Biochemist: The target is a DNA binding HTH domain-containing protein from Streptomyces griseoruber: MPSEDIRELVTALAPRPAPGQPPLTWTLDALRALERHPWAGNVTELAHLVRALAEHRRATGPVRRAELPDPVREGPASRPLSPTEHAERAAILEALHAHGGNRARTAAALGIARATLYRKLRGYRV
The starting nanobody, numbered sequentially like the target, is: DVQLQASGGGSVQAGGSLRLSCVASQNNIDDFAMGWYRQVPGSQRERVALIYKDNINYAGSVEGRFTISRDNAKNSIYLQMNNLKPEDSAVYYCRAIGNRSYWGQGTQVTVSS

Predicted structure:
Amino acid sequence: MPSEDIRELVTALAPRPAPGQPPLTWTLDALRALERHPWAGNVTELAHLVRALAEHRRATGPVRRAELPDPVREGPASRPLSPTEHAERAAILEALHAHGGNRARTAAALGIARATLYRKLRGYRV
Amino acid sequence: DVQLQASGGGSVQAGGSLRLSCVASQNNIDDFAMGWYRQVPGSQRERVALIYKDNINYAGSVEGRFTISRDNAKNSIYLQMNNLKPEDSAVYYCRAIGNRSYWGQGTQVTVSS
Repeated sequence: MPSEDIRELVTALAPRPAPGQPPLTWTLDALRALERHPWAGNVTELAHLVRALAEHRRATGPVRRAELPDPVREGPASRPLSPTEHAERAAILEALHAHGGNRARTAAALGIARATLYRKLRGYRV
Repeated sequence: DVQLQASGGGSVQAGGSLRLSCVASQNNIDDFAMGWYRQVPGSQRERVALIYKDNINYAGSVEGRFTISRDNAKNSIYLQMNNLKPEDSAVYYCRAIGNRSYWGQGTQVTVSS
């Protein structure tokens, strides 16, 4: 499905809002995430997502990227981890569990700066 | 590929009506979003109406005057254009959005005051 059509389609595919409710709108981050997704199910797949948000959403204001389903929210899958990266990720997870999720103590136990741990947690999606 | 054939354009006086038709070459368009767009020379194409199943969206400038409809048995969409105004004069294009975007050739609509 053409990515350039996504912004137009989400407007056109949204159901008419209930009386007293604002129409569905989107943050720029949410639109960009929708545009990055491949939409293998084409218009039907996008329409199901838009309808589900319109019917079940409890938040107010524009739809944010965080409200999108994981495959759409996160974008295309990250590259496969190397064996070294798998080992590092596993060690970080083990240390987090050992310290009850305490990031400062986890960083100290791993022998790295807290900023380094935060960057690795984001990169490994922990 | 989908081929789209638009027809029904012409000249009318302001306040008049026209009905545009667009026929698709294939029977597999039921899951496509279909619509009408128009272009005045020197401007970008703009959406007039888009239909997907029971969802319909109109441009604000035509809402209440234009009606899009779809007949899946005939692989066709229509645009009923009522209370036409000179500013509705443009080339009208049919579009189908599915695995990719397909465009028909334009049909001229001219509304004289």

Structural biologist: None of these binders has been made or tested, so every structure and binding effect is a prediction.

Biochemist: What happens with Asp31Asn in CDR1 and Asn57Phe in CDR2?

Structural biologist: The pair is expected to reduce affinity, so the start remains the working design. Residue 31 only skims the target either way. Asn57 rests on the target's Ala12, and phenylalanine also reaches Thr11, while the binder's Asn55 trades a hydrogen bond to the target's Leu13 backbone for one to Arg51. The ring may nudge the loop, but neither swap is isolated.

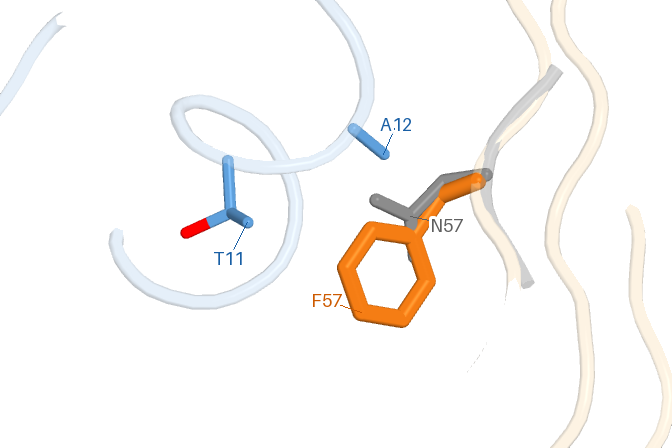
Asn57Phe is shown with the old side chain in gray, the new one in orange, and the target's Thr11 and Ala12 in blue. Throughout, dashed lines are the polar contacts of just the one model drawn; the description keeps to bonds found in a majority of the models.

Biochemist: And Gly98Val in CDR3?

Structural biologist: It is predicted to be neutral and isn't kept. Glycine hardly touches the target, whereas valine makes a backbone-to-backbone hydrogen bond with its Val43. The binder's Ser101 gains a bond to the target's Asp5, but Tyr52 in CDR2 loses its packing against Val43, perhaps cancelling the gains.

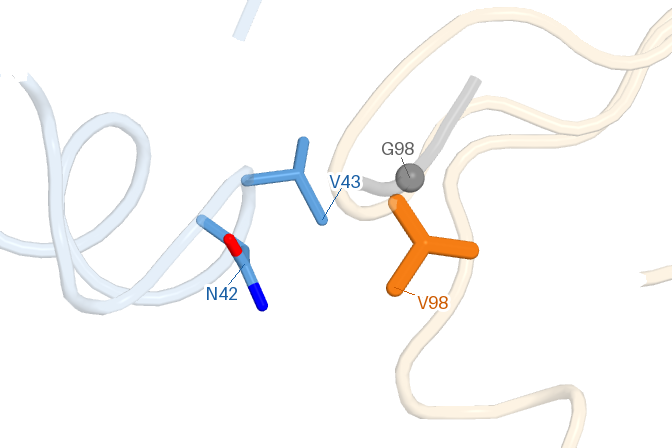
Gly98Val is shown with the target's Asn42 and Val43.

Biochemist: What does Tyr52Lys do?

Structural biologist: It gives a poorer predicted binder. Tyrosine lies against the target's Leu13, Val43 and Ala47 and hydrogen-bonds to Thr44. Lysine keeps only Leu13 and Val43, and its charge probably suits this largely nonpolar patch badly.

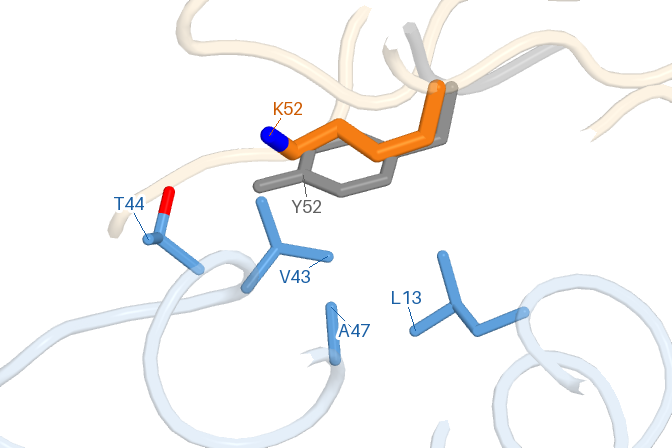
Tyr52Lys is shown against the target's Leu13, Val43, Thr44 and Ala47.

Biochemist: How about Tyr52Gln, with Ala33Val in CDR1 and Arg100Met in CDR3?

Structural biologist: Together they are predicted to be deleterious. Valine packs against the target's Leu9 and Val43, which alanine only brushes, but glutamine merely grazes the patch that tyrosine covers. Methionine loses arginine's faint touch on the target's Pro2, and the binder's framework Arg47 loses its salt bridge to Glu8. Any of these losses could contribute.

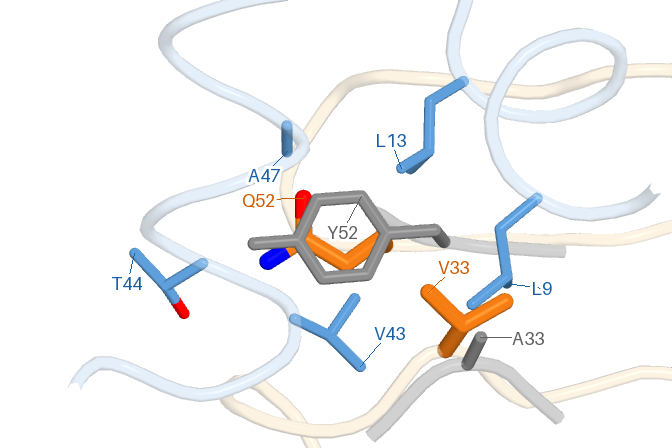
Tyr52Gln and Ala33Val are shown with the target's Leu9, Leu13, Val43, Thr44 and Ala47.

Biochemist: And Tyr52Val alone?

Structural biologist: Predicted affinity is about unchanged, and the working design stays. Valine packs only against the target's Leu13, though the binder's Lys53 now leans on Thr44. Since valine covers less than lysine yet fares better, being nonpolar may matter here as well as reach.

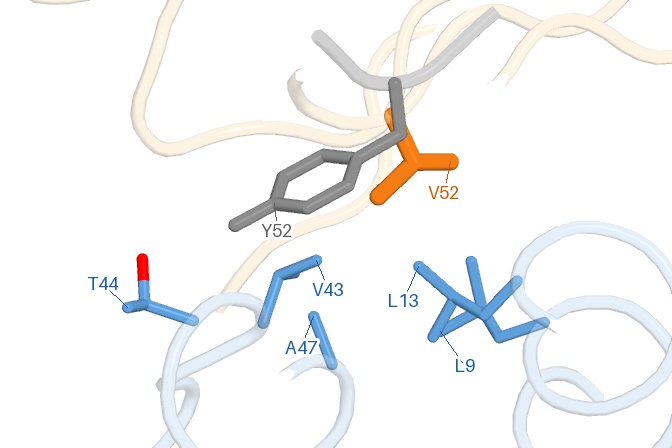
Tyr52Val is shown with the target's Leu9, Leu13, Val43, Thr44 and Ala47.

Biochemist: What about Tyr52Phe with Asp54Ser, also in CDR2?

Structural biologist: This is a better predicted binder and becomes the working design. Phenylalanine gives up the hydrogen bond to the target's Thr44 but packs against it, along with Leu13, Val43 and Ala47. The binder's Arg47 also settles against Ala12. Residue 54 has no lasting contact before or after. A fully nonpolar ring plausibly suits the patch, although losing the aspartate's charge could matter too.

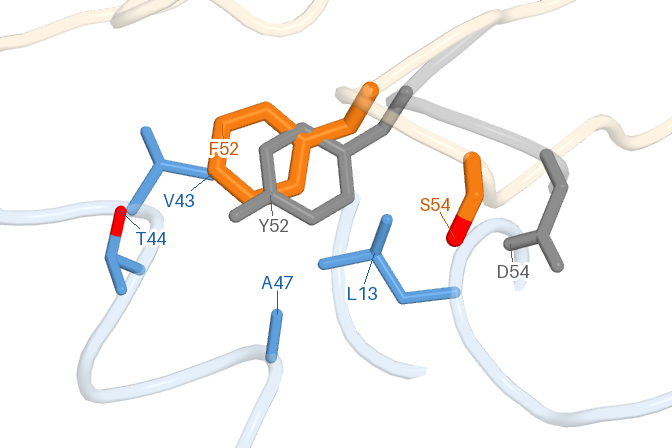
Tyr52Phe and Asp54Ser are shown with the target's Leu13, Val43, Thr44 and Ala47.

Biochemist: From there, what do Phe52Leu and the CDR3 swaps Gly98Phe and Ser101Asp do?

Structural biologist: They are expected to reduce affinity sharply. Leucine holds only the target's Leu13. Ser101 hydrogen-bonds to the target's Asp5, whereas aspartate puts a like charge beside it. The new Phe98 packs against the target's Asn42 and bonds to the Val43 backbone, but lost coverage and repulsion probably outweigh that.

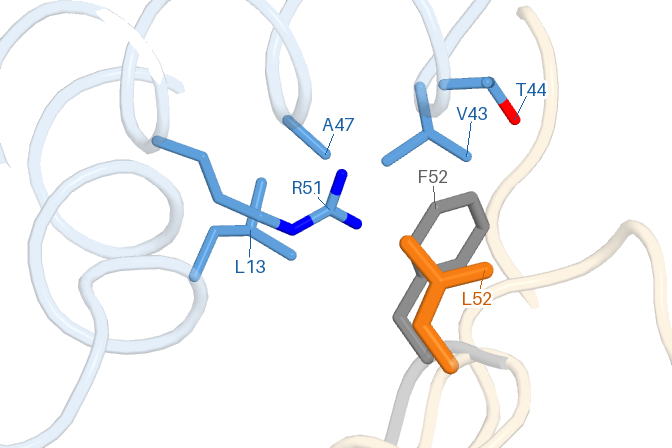
Phe52Leu is shown with the target's Leu13, Val43, Thr44, Ala47 and Arg51.

Biochemist: And Arg95Glu in CDR3?

Structural biologist: That is predicted to be strongly deleterious. Arginine forms a salt bridge with the target's Asp5, and with glutamate no reliable binding pose emerges. The likely cause is a negative charge facing the acidic Asp5 and Glu8.

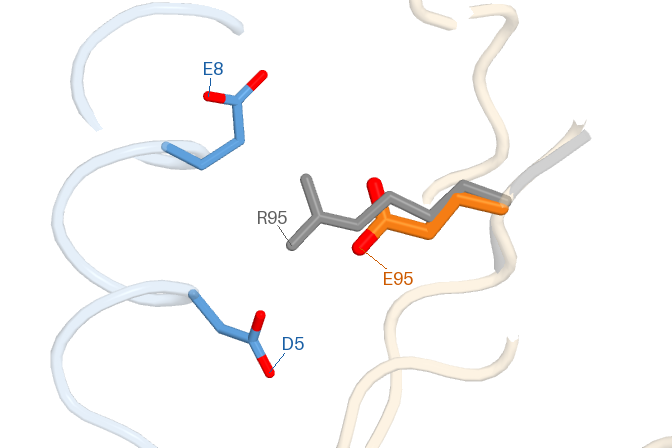
Arg95Glu, laid onto the working design's pose, is shown with the target's Asp5 and Glu8.

Biochemist: How does Phe52Ala compare with the working design?

Structural biologist: It is a poorer predicted binder. Alanine keeps the target's Leu13 but cannot reach Val43, Thr44 or Ala47, and the binder's Arg47 leaves Ala12. Its Lys53 and Ser54 pick up hydrogen bonds to the target's Thr44 and Arg51, respectively, yet these apparently don't replace the ring.

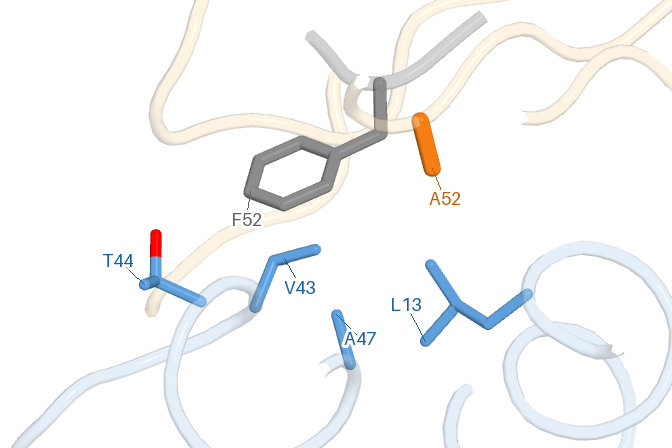
Phe52Ala is shown against the target's Leu13, Val43, Thr44 and Ala47.

Biochemist: What about Arg95Gln with Arg100Tyr?

Structural biologist: The combination is expected to reduce affinity. Glutamine turns the salt bridge with the target's Asp5 into a hydrogen bond, and tyrosine only brushes Pro2, much as arginine does. The binder's framework Tyr37 also loses its hydrogen bond and packing with the target's Glu8. Both swaps remove positive charge near an acidic helix, so either may be responsible.

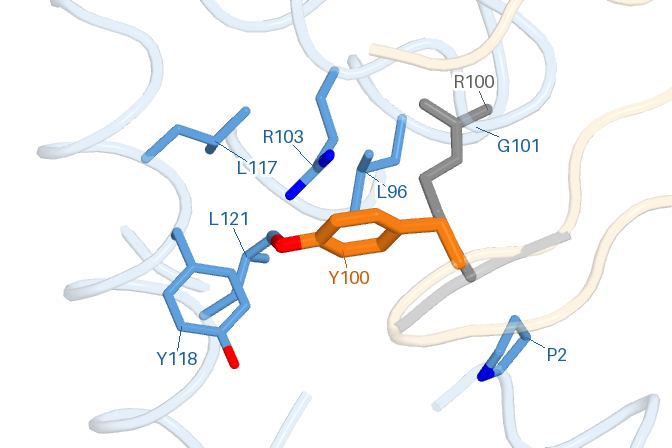
Arg100Tyr, with the old binder laid onto the new pose, is shown among target residues including Pro2, Leu96, Arg103 and Tyr118.

Biochemist: And Ile97Glu, also in CDR3?

Structural biologist: A much poorer predicted binder results. Isoleucine packs against the target's Asp5 and Leu9, while the glutamate design has no trustworthy pose. A carboxylate would presumably be repelled by the aspartate and make a bad partner for the leucine.

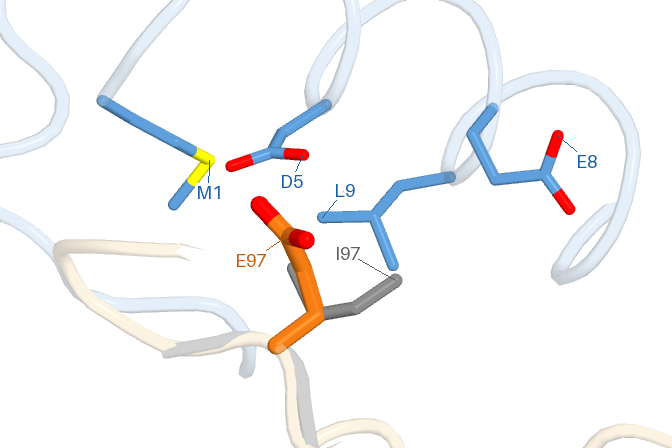
Ile97Glu, laid onto the working design's pose, is shown with the target's Met1, Asp5, Glu8 and Leu9.

Biochemist: What comes of Ala33Ile with Asn57Ser?

Structural biologist: They are predicted to be deleterious. Isoleucine gains packing against the target's Leu9, Leu13 and Val43, but serine scarcely reaches Ala12, where asparagine rests. The binder's Phe52 loses the target's Thr44, and its framework Glu63 loses a salt bridge to Arg16. Extra bulk at 33 may shift the binder, or serine may be too short.

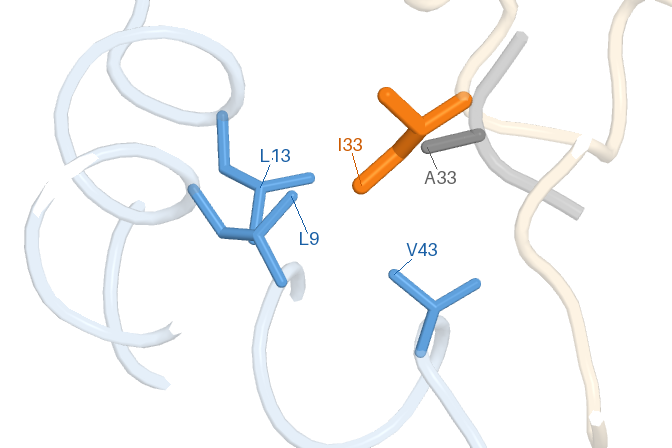
Ala33Ile is shown with the target's Leu9, Leu13 and Val43.

Biochemist: And Asn55Gln in CDR2?

Structural biologist: It is expected to enhance affinity, and it joins the working design. Asparagine packs against the target's Leu13, whereas the longer glutamine lightly touches Leu13, Ala47 and Arg51. These contacts don't really explain the gain.

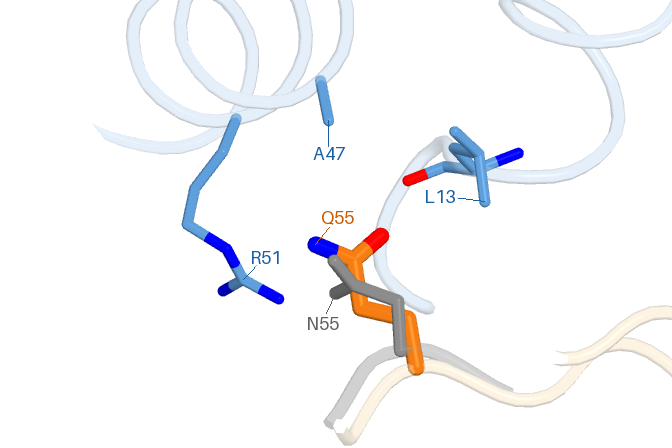
Asn55Gln is shown with the target's Leu13, Ala47 and Arg51.

Biochemist: What happens with Ala33Trp, Arg95Glu and Gly98Leu together?

Structural biologist: The set is predicted to be severely deleterious. Alanine and glycine only skim the target and Arg95 pairs with its Asp5, but after the swaps the binder has no dependable pose. Arg95Glu does this alone, so we learn little about the other two.

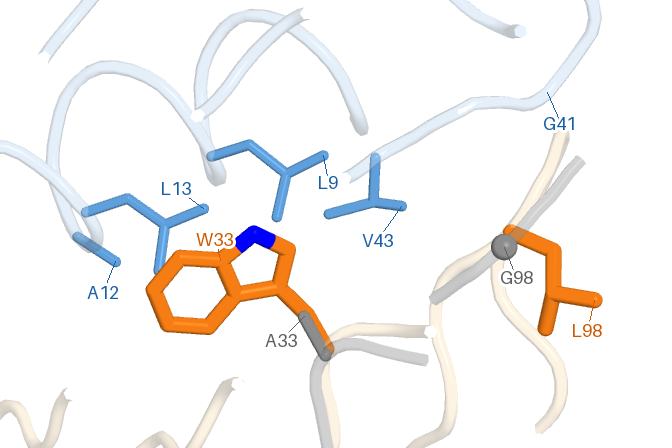
Ala33Trp and Gly98Leu, laid onto the working design's pose, are shown with the target's Leu9, Ala12, Leu13, Gly41 and Val43.

Biochemist: How about Asp31Thr, Arg100Gln and Ser101Lys?

Structural biologist: Expected affinity falls steeply. Residue 31 still just grazes the target's Val43, and glutamine loses the packing that Arg100 now has against Pro2. Lysine reaches Pro2 and forms a salt bridge with the target's Glu4, but gives up serine's hydrogen bonding to Asp5. As with Ser101Asp, that bonding may be hard to replace, though both swaps come with others.

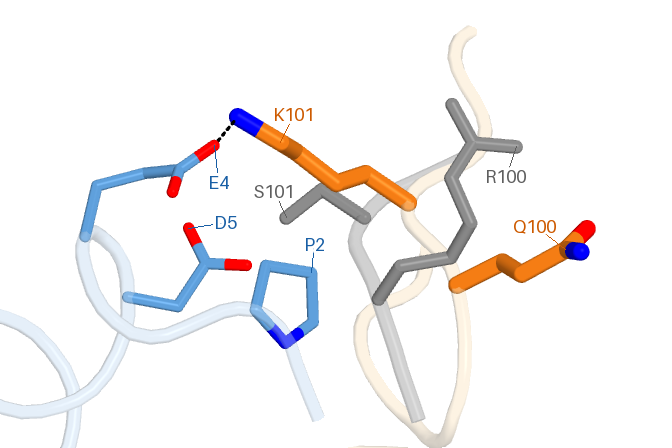
Ser101Lys and Arg100Gln are shown with the target's Pro2, Glu4 and Asp5.

Biochemist: And Asn57Trp by itself?

Structural biologist: It makes a far poorer predicted binder. Tryptophan sits on the target's Ala12, as asparagine does, but the binder's Arg47 leaves Ala12 and its Ser101 lets go of Asp5, even as Arg95 gains a salt bridge to Glu8. The large ring may shift the whole binder, which would also fit the Asn57Phe design.

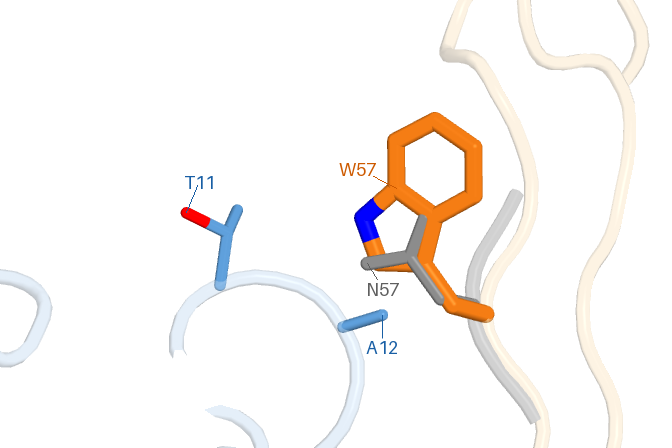
Asn57Trp is shown with the target's Thr11 and Ala12.

Biochemist: What about Asp31Asn and Phe32Tyr in CDR1, with Gln55Ile?

Structural biologist: The trio is predicted to be beneficial and is carried forward. Residue 31 still only brushes the target's Val43, and residue 32 makes no stable contact in either form. Isoleucine packs against the target's Leu13 and Arg51, which glutamine just grazes. Nonpolar contact with the leucine and perhaps the arginine's carbon chain is a plausible reason, but the swap isn't isolated.

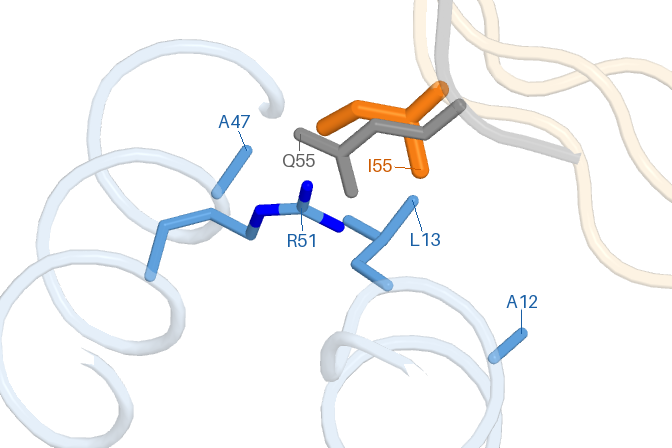
Gln55Ile is shown with the target's Ala12, Leu13, Ala47 and Arg51.

Biochemist: Which design comes out best overall?

Structural biologist: That last one, a far better predicted binder than the start, with a confidently modelled interface. It carries Asp31Asn, Phe32Tyr, Tyr52Phe, Asp54Ser and Asn55Ile.
Its sequence is: DVQLQASGGGSVQAGGSLRLSCVASQNNIDNYAMGWYRQVPGSQRERVALIFKSIINYAGSVEGRFTISRDNAKNSIYLQMNNLKPEDSAVYYCRAIGNRSYWGQGTQVTVSS

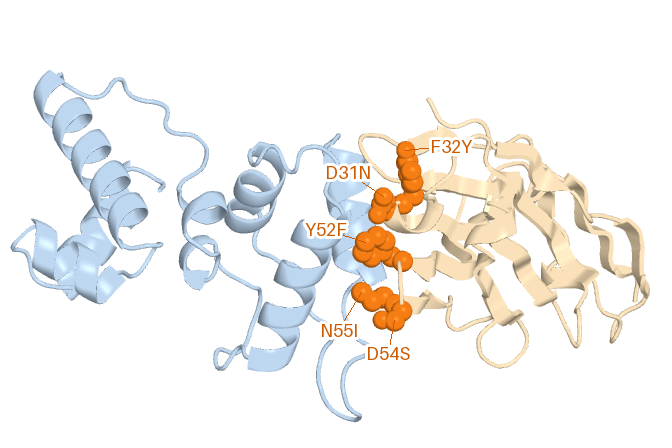
The whole final complex is shown with the target in pale blue, the binder in pale orange, and side chains that differ from the start as orange spheres.

Biochemist: So what does this target want from a binder?

Structural biologist: The predictions favor nonpolar cover for the target's Leu13, Val43, Thr44 and Ala47. The best design supplies phenylalanine at binder position 52, with isoleucine at 55 extending toward Arg51. Lysine and alanine at 52 fare worse than the rings they replace, although valine matches tyrosine.

Along the target's acidic helix, they favor positive charge and hydrogen-bond donors: the binder's Arg95 and Ser101 for Asp5, and its Tyr37 and Arg47 for Glu8. The binder's Ile97 covers Leu9, its Asn57 packs against Ala12 and bonds to that backbone, and its Arg100 and Glu63 meet Pro2 and Arg16 at the edges.

They argue against acidic side chains at binder positions 95 and 97, and probably 101, and against bulky rings at 57. Enlarging Ala33 never appears in an improved design, though it is never tried alone. An added contact is worth little in these predictions if existing ones are lost to make it.